The target is 3-ketosteroid-delta-1-dehydrogenase from Bacillales, possibly just one domain of it: MCLSVSEIRRSITGYEEQYDITSTGRIIIKRTNRARHSKGNEYGYKYVHLIKNGERKLYNTFELWHREFGKYYNESQYKGLK

The starting binder is a 118-residue nanobody: QVQLQESGGGLVQAGGSLRLSCAASGTTISDSTNGWYRQAPGKEREFVATIFSSGPTFYADSVKGRFTISRDNAKNTVYLQMNSLKPEDTAVYYCAVDDFSDNPRRYWGQGTQVTVSS

Co-folded model of the target and the binder:
């Protein structure tokens, strides 16, 4: 399966060593190159914990997406939960 | 205990305007993401608008340019200004407030009916 040529990844600001987010709203763990899932669904979460230096913080996934992509992408391109 | 009280719904002719309010108690809206969602009979609830905790707003494509979300932190109240209303906007409108404390939750209002006649 080829990835869509329109989906891109950016590092999550403040977590540049640990996590990327995609233009469709997937959170990618950089170390393993695997997407976060909820109940087998890589888009199945409104909230995500991000871990850096042993500290865990909770984020709204839609807000993370908007921070990285919202200026250039419209709401319909986000496939996650809102 | 968090409570959300929506108001401002009603019957309006196409092209008209309504302003919805959502007064919150038991949580501080400025610390969280707030949003409006709507549900027409027999349909899934759909996203309308959000104001993120950091301040930016974002809208569903179907309402962009017509609806404006805002909040008044002193009154702990979220608003949805709805202009140029269309019959397709007819739905029950729900306010949502996220709580990111120790146990993250989303709280919902009871809903307010908006009916747009042609």

Numbering runs sequentially along each chain and follows no antibody scheme. One part of the site centers on the target's helical residues F62, E63, W65, H66 and E75, which meet the binder's CDR2 and nearby framework. The other, under CDR3, includes target strand residues Y47, L58 and N60 and loop residues K46 and K82. Every structure and outcome here is a computational prediction, with nothing measured at the bench. Each variant is made from, and compared with, the best design so far, the incumbent.

## Variant 1: F52L

Binder F52, in CDR2, rests against target F62, E63 and H66. After F52L, the predicted affinity is much lower, and no reliable binding pose emerges. Leucine is still hydrophobic, so the size or flat face of the ring is probably what matters.

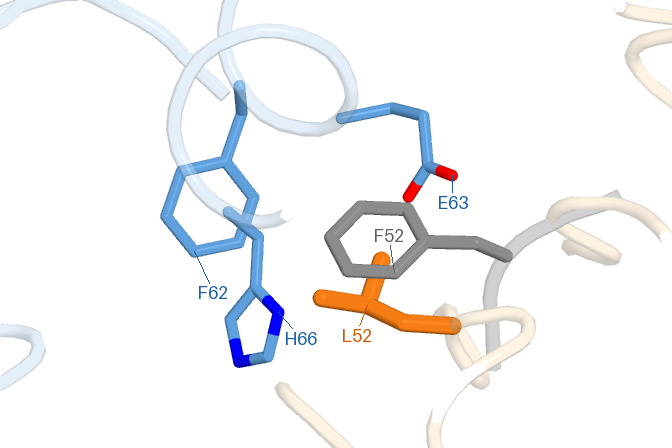
F52L is shown with the old side chain in gray, the new one in orange, and target F62, E63 and H66 in blue. These views use one predicted model apiece and draw its polar contacts as dashes; the text counts only contacts that most of the models share.

## Variant 2: N34D

Binder N34, in CDR1, has no consistent contact with the target. N34D strongly destabilizes the modelled complex, leaving the binder's placement uncertain. The contacts don't explain this, though a new charge might disturb the nanobody's own loops.

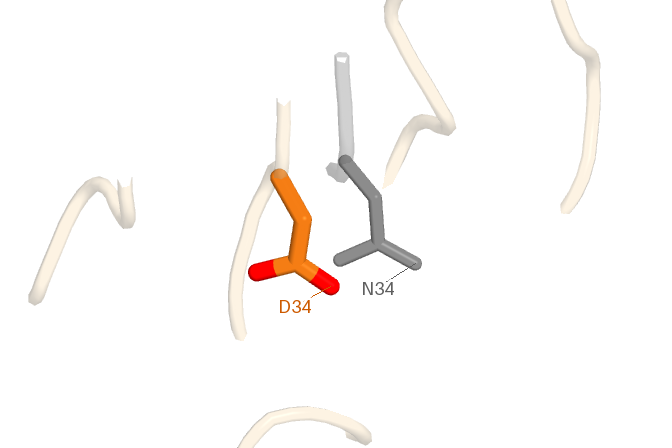
N34D is shown with no target residue near enough to draw.

## Variant 3: R106Y

Binder R106, in CDR3, lies against target K46 despite their shared positive charge, and hydrogen bonds to the backbone of target K82. The predicted consequence of R106Y for complex formation is a large loss, with no dependable pose. Tyrosine removes the repulsion but presumably cannot reproduce arginine's bond to the backbone.

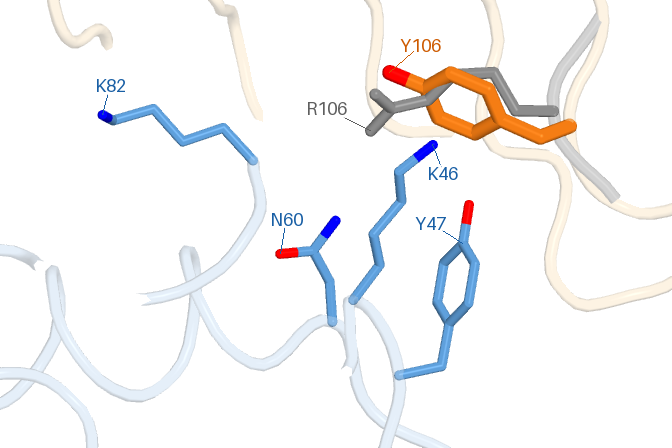
R106Y is overlaid on the incumbent's pose beside target K46, Y47, N60 and K82.

## Variant 4: F52V

Valine replaces the CDR2 ring that contacts target F62, E63 and H66. If F52V is applied, binding is expected to drop sharply. The binder finds no convincing placement, and valine, shorter even than leucine, likely cannot span those residues.

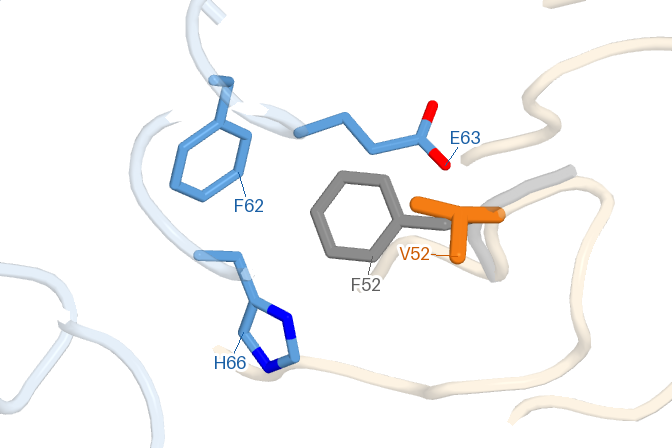
F52V is overlaid on the incumbent's pose beside target F62, E63 and H66.

## Variant 5: T33Y

Binder T33, in CDR1, only grazes target N60 and E63. After T33Y, the computed affinity is lower.

The tyrosine settles against target N60, and binder K64 gains a salt bridge to target E75. However, binder F47 loses contact with target F62 and E75, and binder S54 loses its hydrogen bond to target E63. The larger ring seems to make its contact at the expense of the surrounding fit.

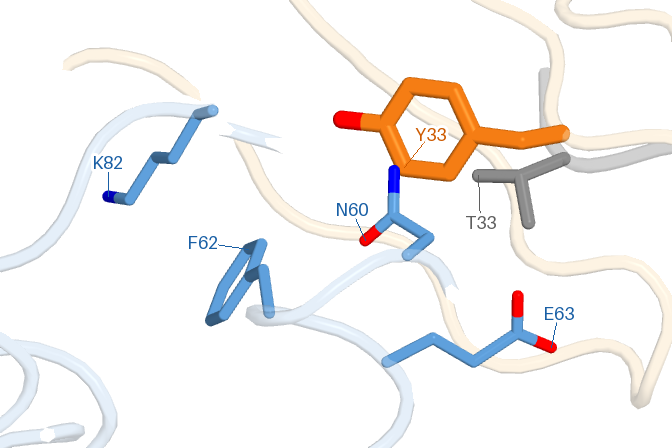
T33Y is shown with target N60, F62, E63 and K82.

## Variant 6: R106K

Lysine replaces the CDR3 arginine that touches target K46 and bonds to the backbone of target K82. R106K greatly destabilizes the predicted complex, and no trustworthy pose remains. Positive charge alone appears insufficient, which points to the reach and hydrogen bonding geometry of arginine's guanidinium group.

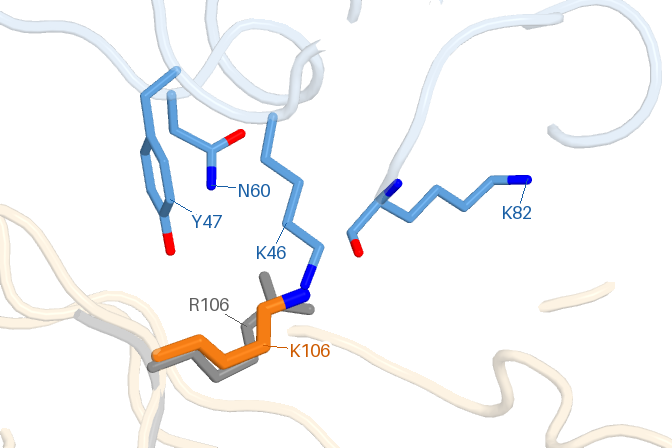
R106K is overlaid on the incumbent's pose beside target K46, Y47, N60 and K82.

## Variant 7: T50K

Binder T50, in CDR2, lightly brushes target F62. For modelled complex formation, T50K means a heavy loss, with the pose unresolved. A long, charged side chain is probably hard to accommodate beside that hydrophobic ring.

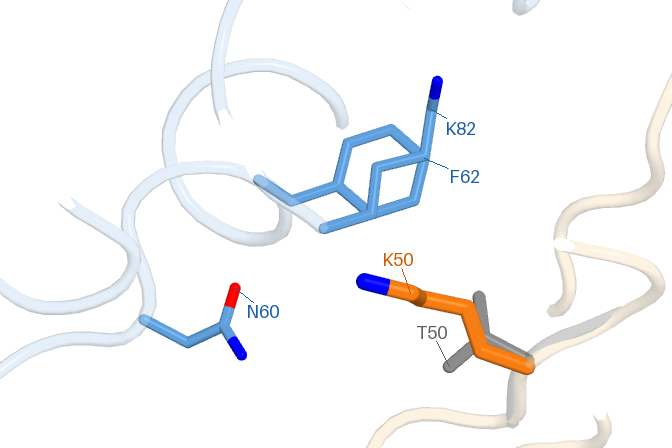
T50K is overlaid on the incumbent's pose beside target N60, F62 and K82.

## Variant 8: Y59N+P104V

Binder Y59, in CDR2, makes marginal contact with target E75, while P104, in CDR3, sits against target L58. With Y59N+P104V applied, predicted binding goes up, and both substitutions enter the incumbent.

N59 remains at the fringe of target E75, V104 now leans on target Y47, and binder D61 gains a hydrogen bond to the backbone of target E75. Replacing a rigid proline may let CDR3 fit the tyrosine ring better, but neither substitution is tested alone, so the credit cannot be assigned.

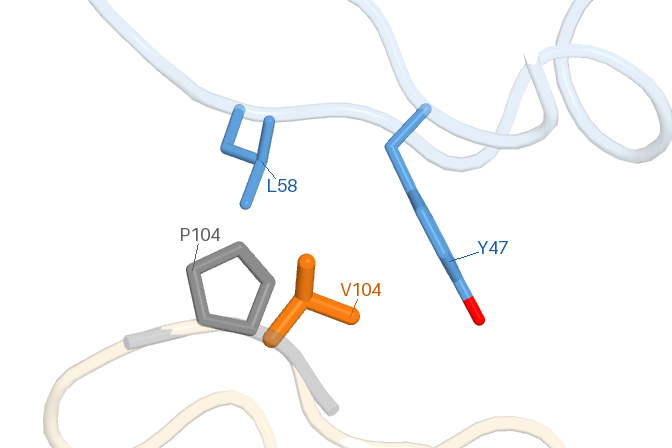
P104V is shown with target Y47 and L58.

## Variant 9: F100V

In the incumbent, CDR3 residue F100 contacts target Y47. After F100V, the predicted affinity is higher, so the incumbent now carries Y59N+F100V+P104V.

V100 touches both Y47 and L58 on the target, and binder F58 picks up target G70. A compact, branched side chain seems to suit this strand surface, perhaps letting the rest of the binder settle closer.

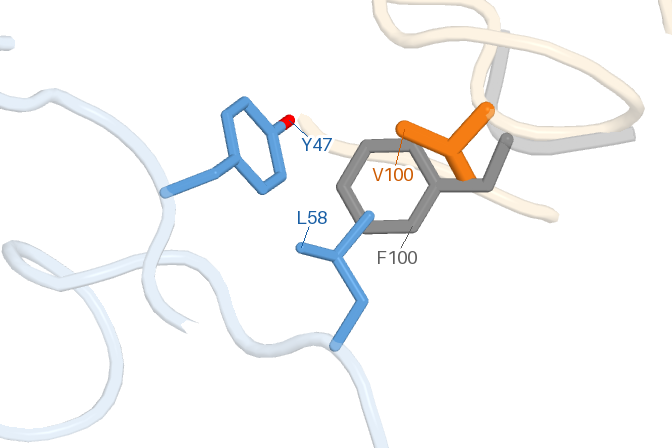
F100V is shown with target Y47 and L58.

## Variant 10: S54E+D98H

Binder S54, in CDR2, hydrogen bonds to target E63 through both backbone and side chain. Binder D98, in CDR3, lies against target Y47 and hydrogen bonds to it. S54E+D98H severely destabilizes the computed complex, leaving no credible pose. Both substitutions alter hydrogen bonding side chains, and this variant alone cannot separate their effects.

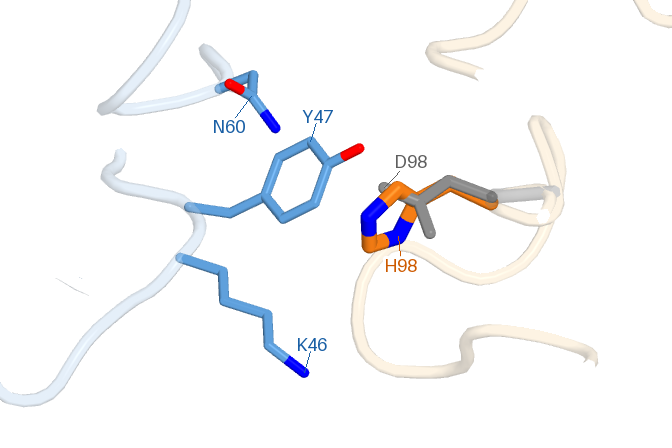
D98H is overlaid on the incumbent's pose beside target K46, Y47 and N60.

## Variant 11: P56L+F58R

In CDR2, P56 just skims target H66, while F58 nestles among target F62, W65, H66, G70, N74 and E75. The predicted effect of P56L+F58R on complex formation is a large loss.

The pose shifts, with L56 contacting target F62 and H66. R58 forms a salt bridge with target E75 and touches target F62 and the like-charged K82. Binder F52 and S53 gain contacts with target N60 and E63, respectively, but binder F47 loses target F62, E75 and K82. The new contacts probably cannot replace the lost aromatic packing, although either substitution could be responsible.

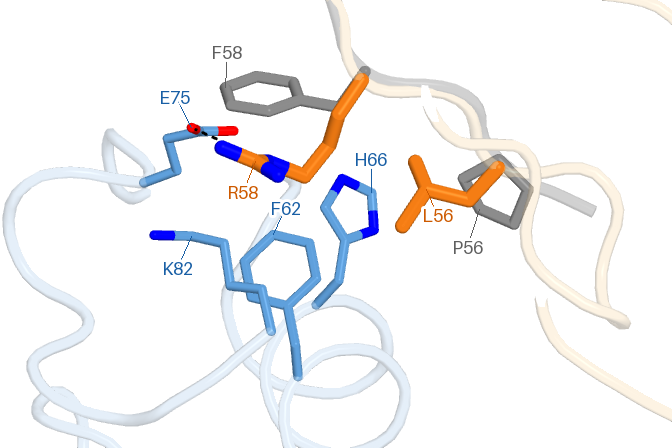
P56L+F58R is shown near target F62, H66, E75 and K82, with the old binder laid onto the new pose.

## Variant 12: F52I

Isoleucine takes the place of the CDR2 phenylalanine lying across target F62, E63 and H66. If F52I is applied, modelled binding falls steeply, and no clear pose is found. With leucine and valine faring likewise, the position appears to need an aromatic ring.

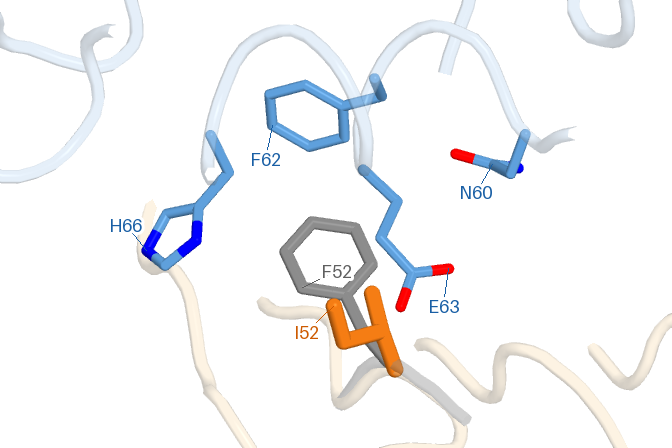
F52I is overlaid on the incumbent's pose beside target N60, F62, E63 and H66.

## Variant 13: R106Y

This substitution recurs on the updated incumbent, where binder R106 still contacts target K46 and the backbone of target K82. After R106Y, the predicted affinity is far lower, again without a reliable pose. The nearby valines apparently do nothing to relieve the need for arginine.

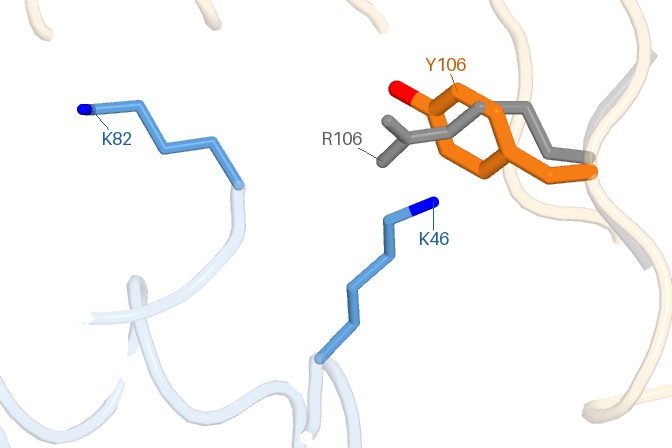
R106Y is overlaid on the incumbent's pose beside target K46 and K82.

## Variant 14: S53D+D98S

Binder S53, in CDR2, scarcely reaches target E63, and binder D98 holds target Y47 through packing and a hydrogen bond. S53D+D98S strongly destabilizes the modelled complex.

D53 puts a negative charge near target E63. S98 touches target K46 and makes backbone-mediated hydrogen bonds with target Y47 and K82. Meanwhile, binder D61 loses its bonds to target E75 and S76, and binder R106 no longer rests on target K46. Charge repulsion and a rearranged CDR3 are both plausible causes.

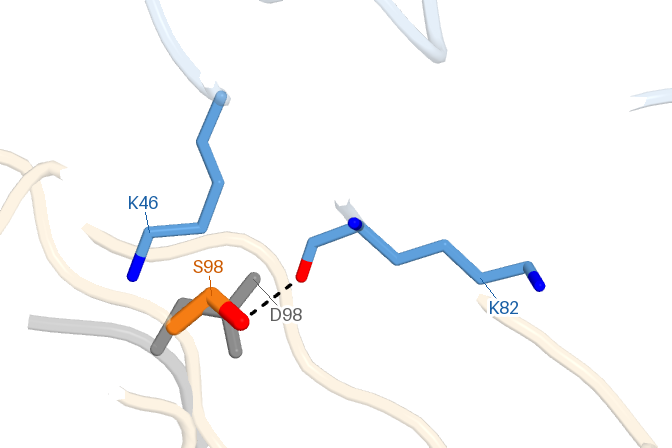
D98S is shown near target K46 and K82, with the old binder laid onto the new pose.

## Variant 15: S54E

Here the only change is to binder S54, whose backbone and hydroxyl both bond to target E63. S54E makes about no difference to predicted complex formation, and the incumbent stays.

E54 keeps the backbone bond and forms a salt bridge with target R67, while binder S53 gains a bond to target E63. These gains may offset the lost hydroxyl and the repulsion from E63. The result also implicates D98H in variant 10, either alone or through the combination.

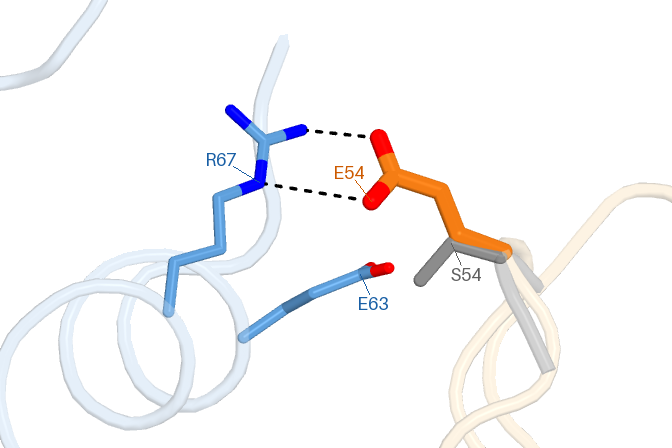
S54E is shown with target E63 and R67.

## Variant 16: D98Q+V100I

In CDR3, D98 bonds to target Y47, and V100 fits against target Y47 and L58. With D98Q+V100I applied, binding is expected to go down a long way.

Q98 contacts target K46 instead of Y47, and I100 only grazes Y47. As in variant 14, binder D61 loses its bonds to target E75 and S76, and binder R106 its packing against target K46. That shared pattern suggests D98 helps position the binder, though it is never substituted alone.

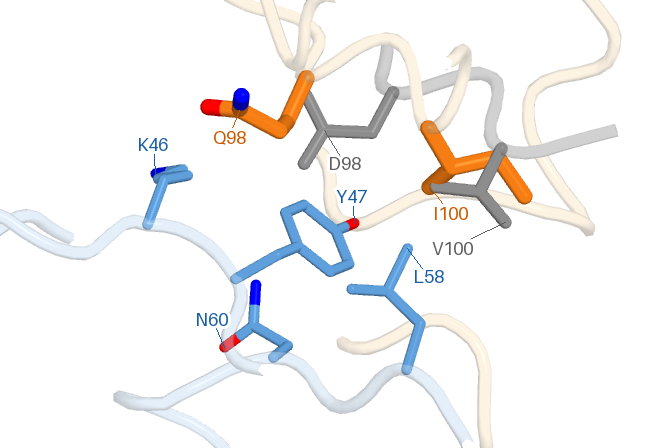
D98Q+V100I is shown with target K46, Y47, L58 and N60.

## Variant 17: S54W

Tryptophan replaces the small CDR2 serine bonded to target E63. After S54W, the computed affinity is much lower.

W54 lies against target E63 and R67 and still hydrogen bonds to E63, but the backbone bond is gone. Serine and glutamate both keep that bond, so the bulky ring may pull the loop out of a favorable geometry.

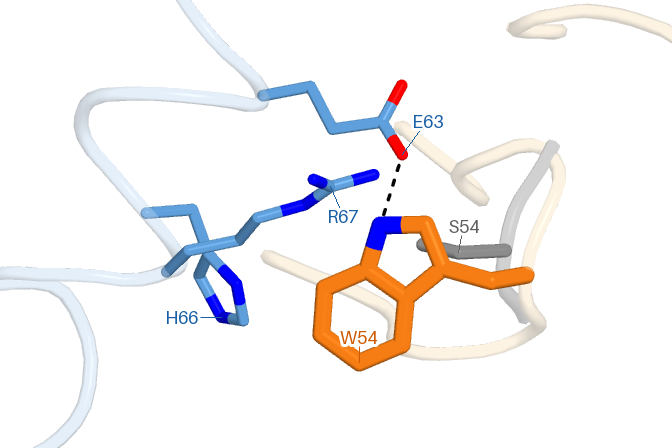
S54W is shown with target E63, H66 and R67.

## Variant 18: T50D

In the incumbent, CDR2 residue T50 sits against target F62. T50D greatly destabilizes the predicted complex, and the binder has no well-defined placement. Since lysine fares similarly, burying either charge beside this ring is probably costly.

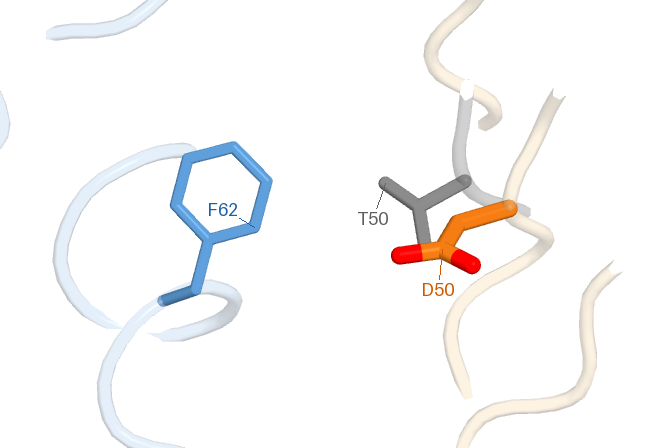
T50D is shown with target F62.

## The final design and what the target favors

The best design is variant 9, carrying Y59N+F100V+P104V: QVQLQESGGGLVQAGGSLRLSCAASGTTISDSTNGWYRQAPGKEREFVATIFSSGPTFNADSVKGRFTISRDNAKNTVYLQMNSLKPEDTAVYYCAVDDVSDNVRRYWGQGTQVTVSS

It is predicted to bind far better than the starting nanobody, and its interface is modelled with confidence.

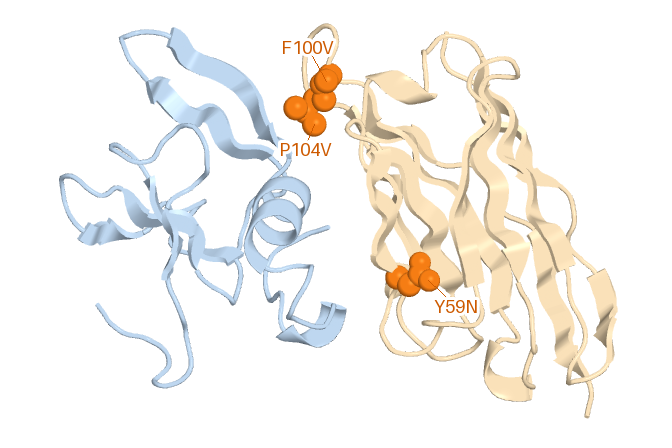
The whole final complex is shown with the target in pale blue, the binder in pale orange, and the side chains of Y59N+F100V+P104V as orange spheres.

On the helical patch around target F62, H66 and E75, the predictions favor aromatic packing from binder F47, F52 and F58. The evidence is strongest for F52, where every aliphatic replacement tried does far worse. F58 is changed only in a pair, and F47 is untested. Beside them, binder position 50 favors a small, uncharged threonine. Position 54 accepts serine or glutamate, both of which preserve the backbone bond to target E63.

At target Y47 and L58, the predictions favor compact hydrophobic side chains: valine at binder position 100 and, with its contribution inseparable from Y59N, valine at 104. Polar contacts complete the interface, with binder D98 bonding to target Y47, binder R106 to the backbone of target K82, and binder D61 to target E75 and S76.

The changes to avoid, on these predictions, are charge at binder position 50, aspartate at 34, bulky rings at 33 or 54, and replacing R106, even with lysine. Changes to D98 also deserve caution. A new contact or salt bridge is no sure gain on this target, so check which existing contacts it displaces.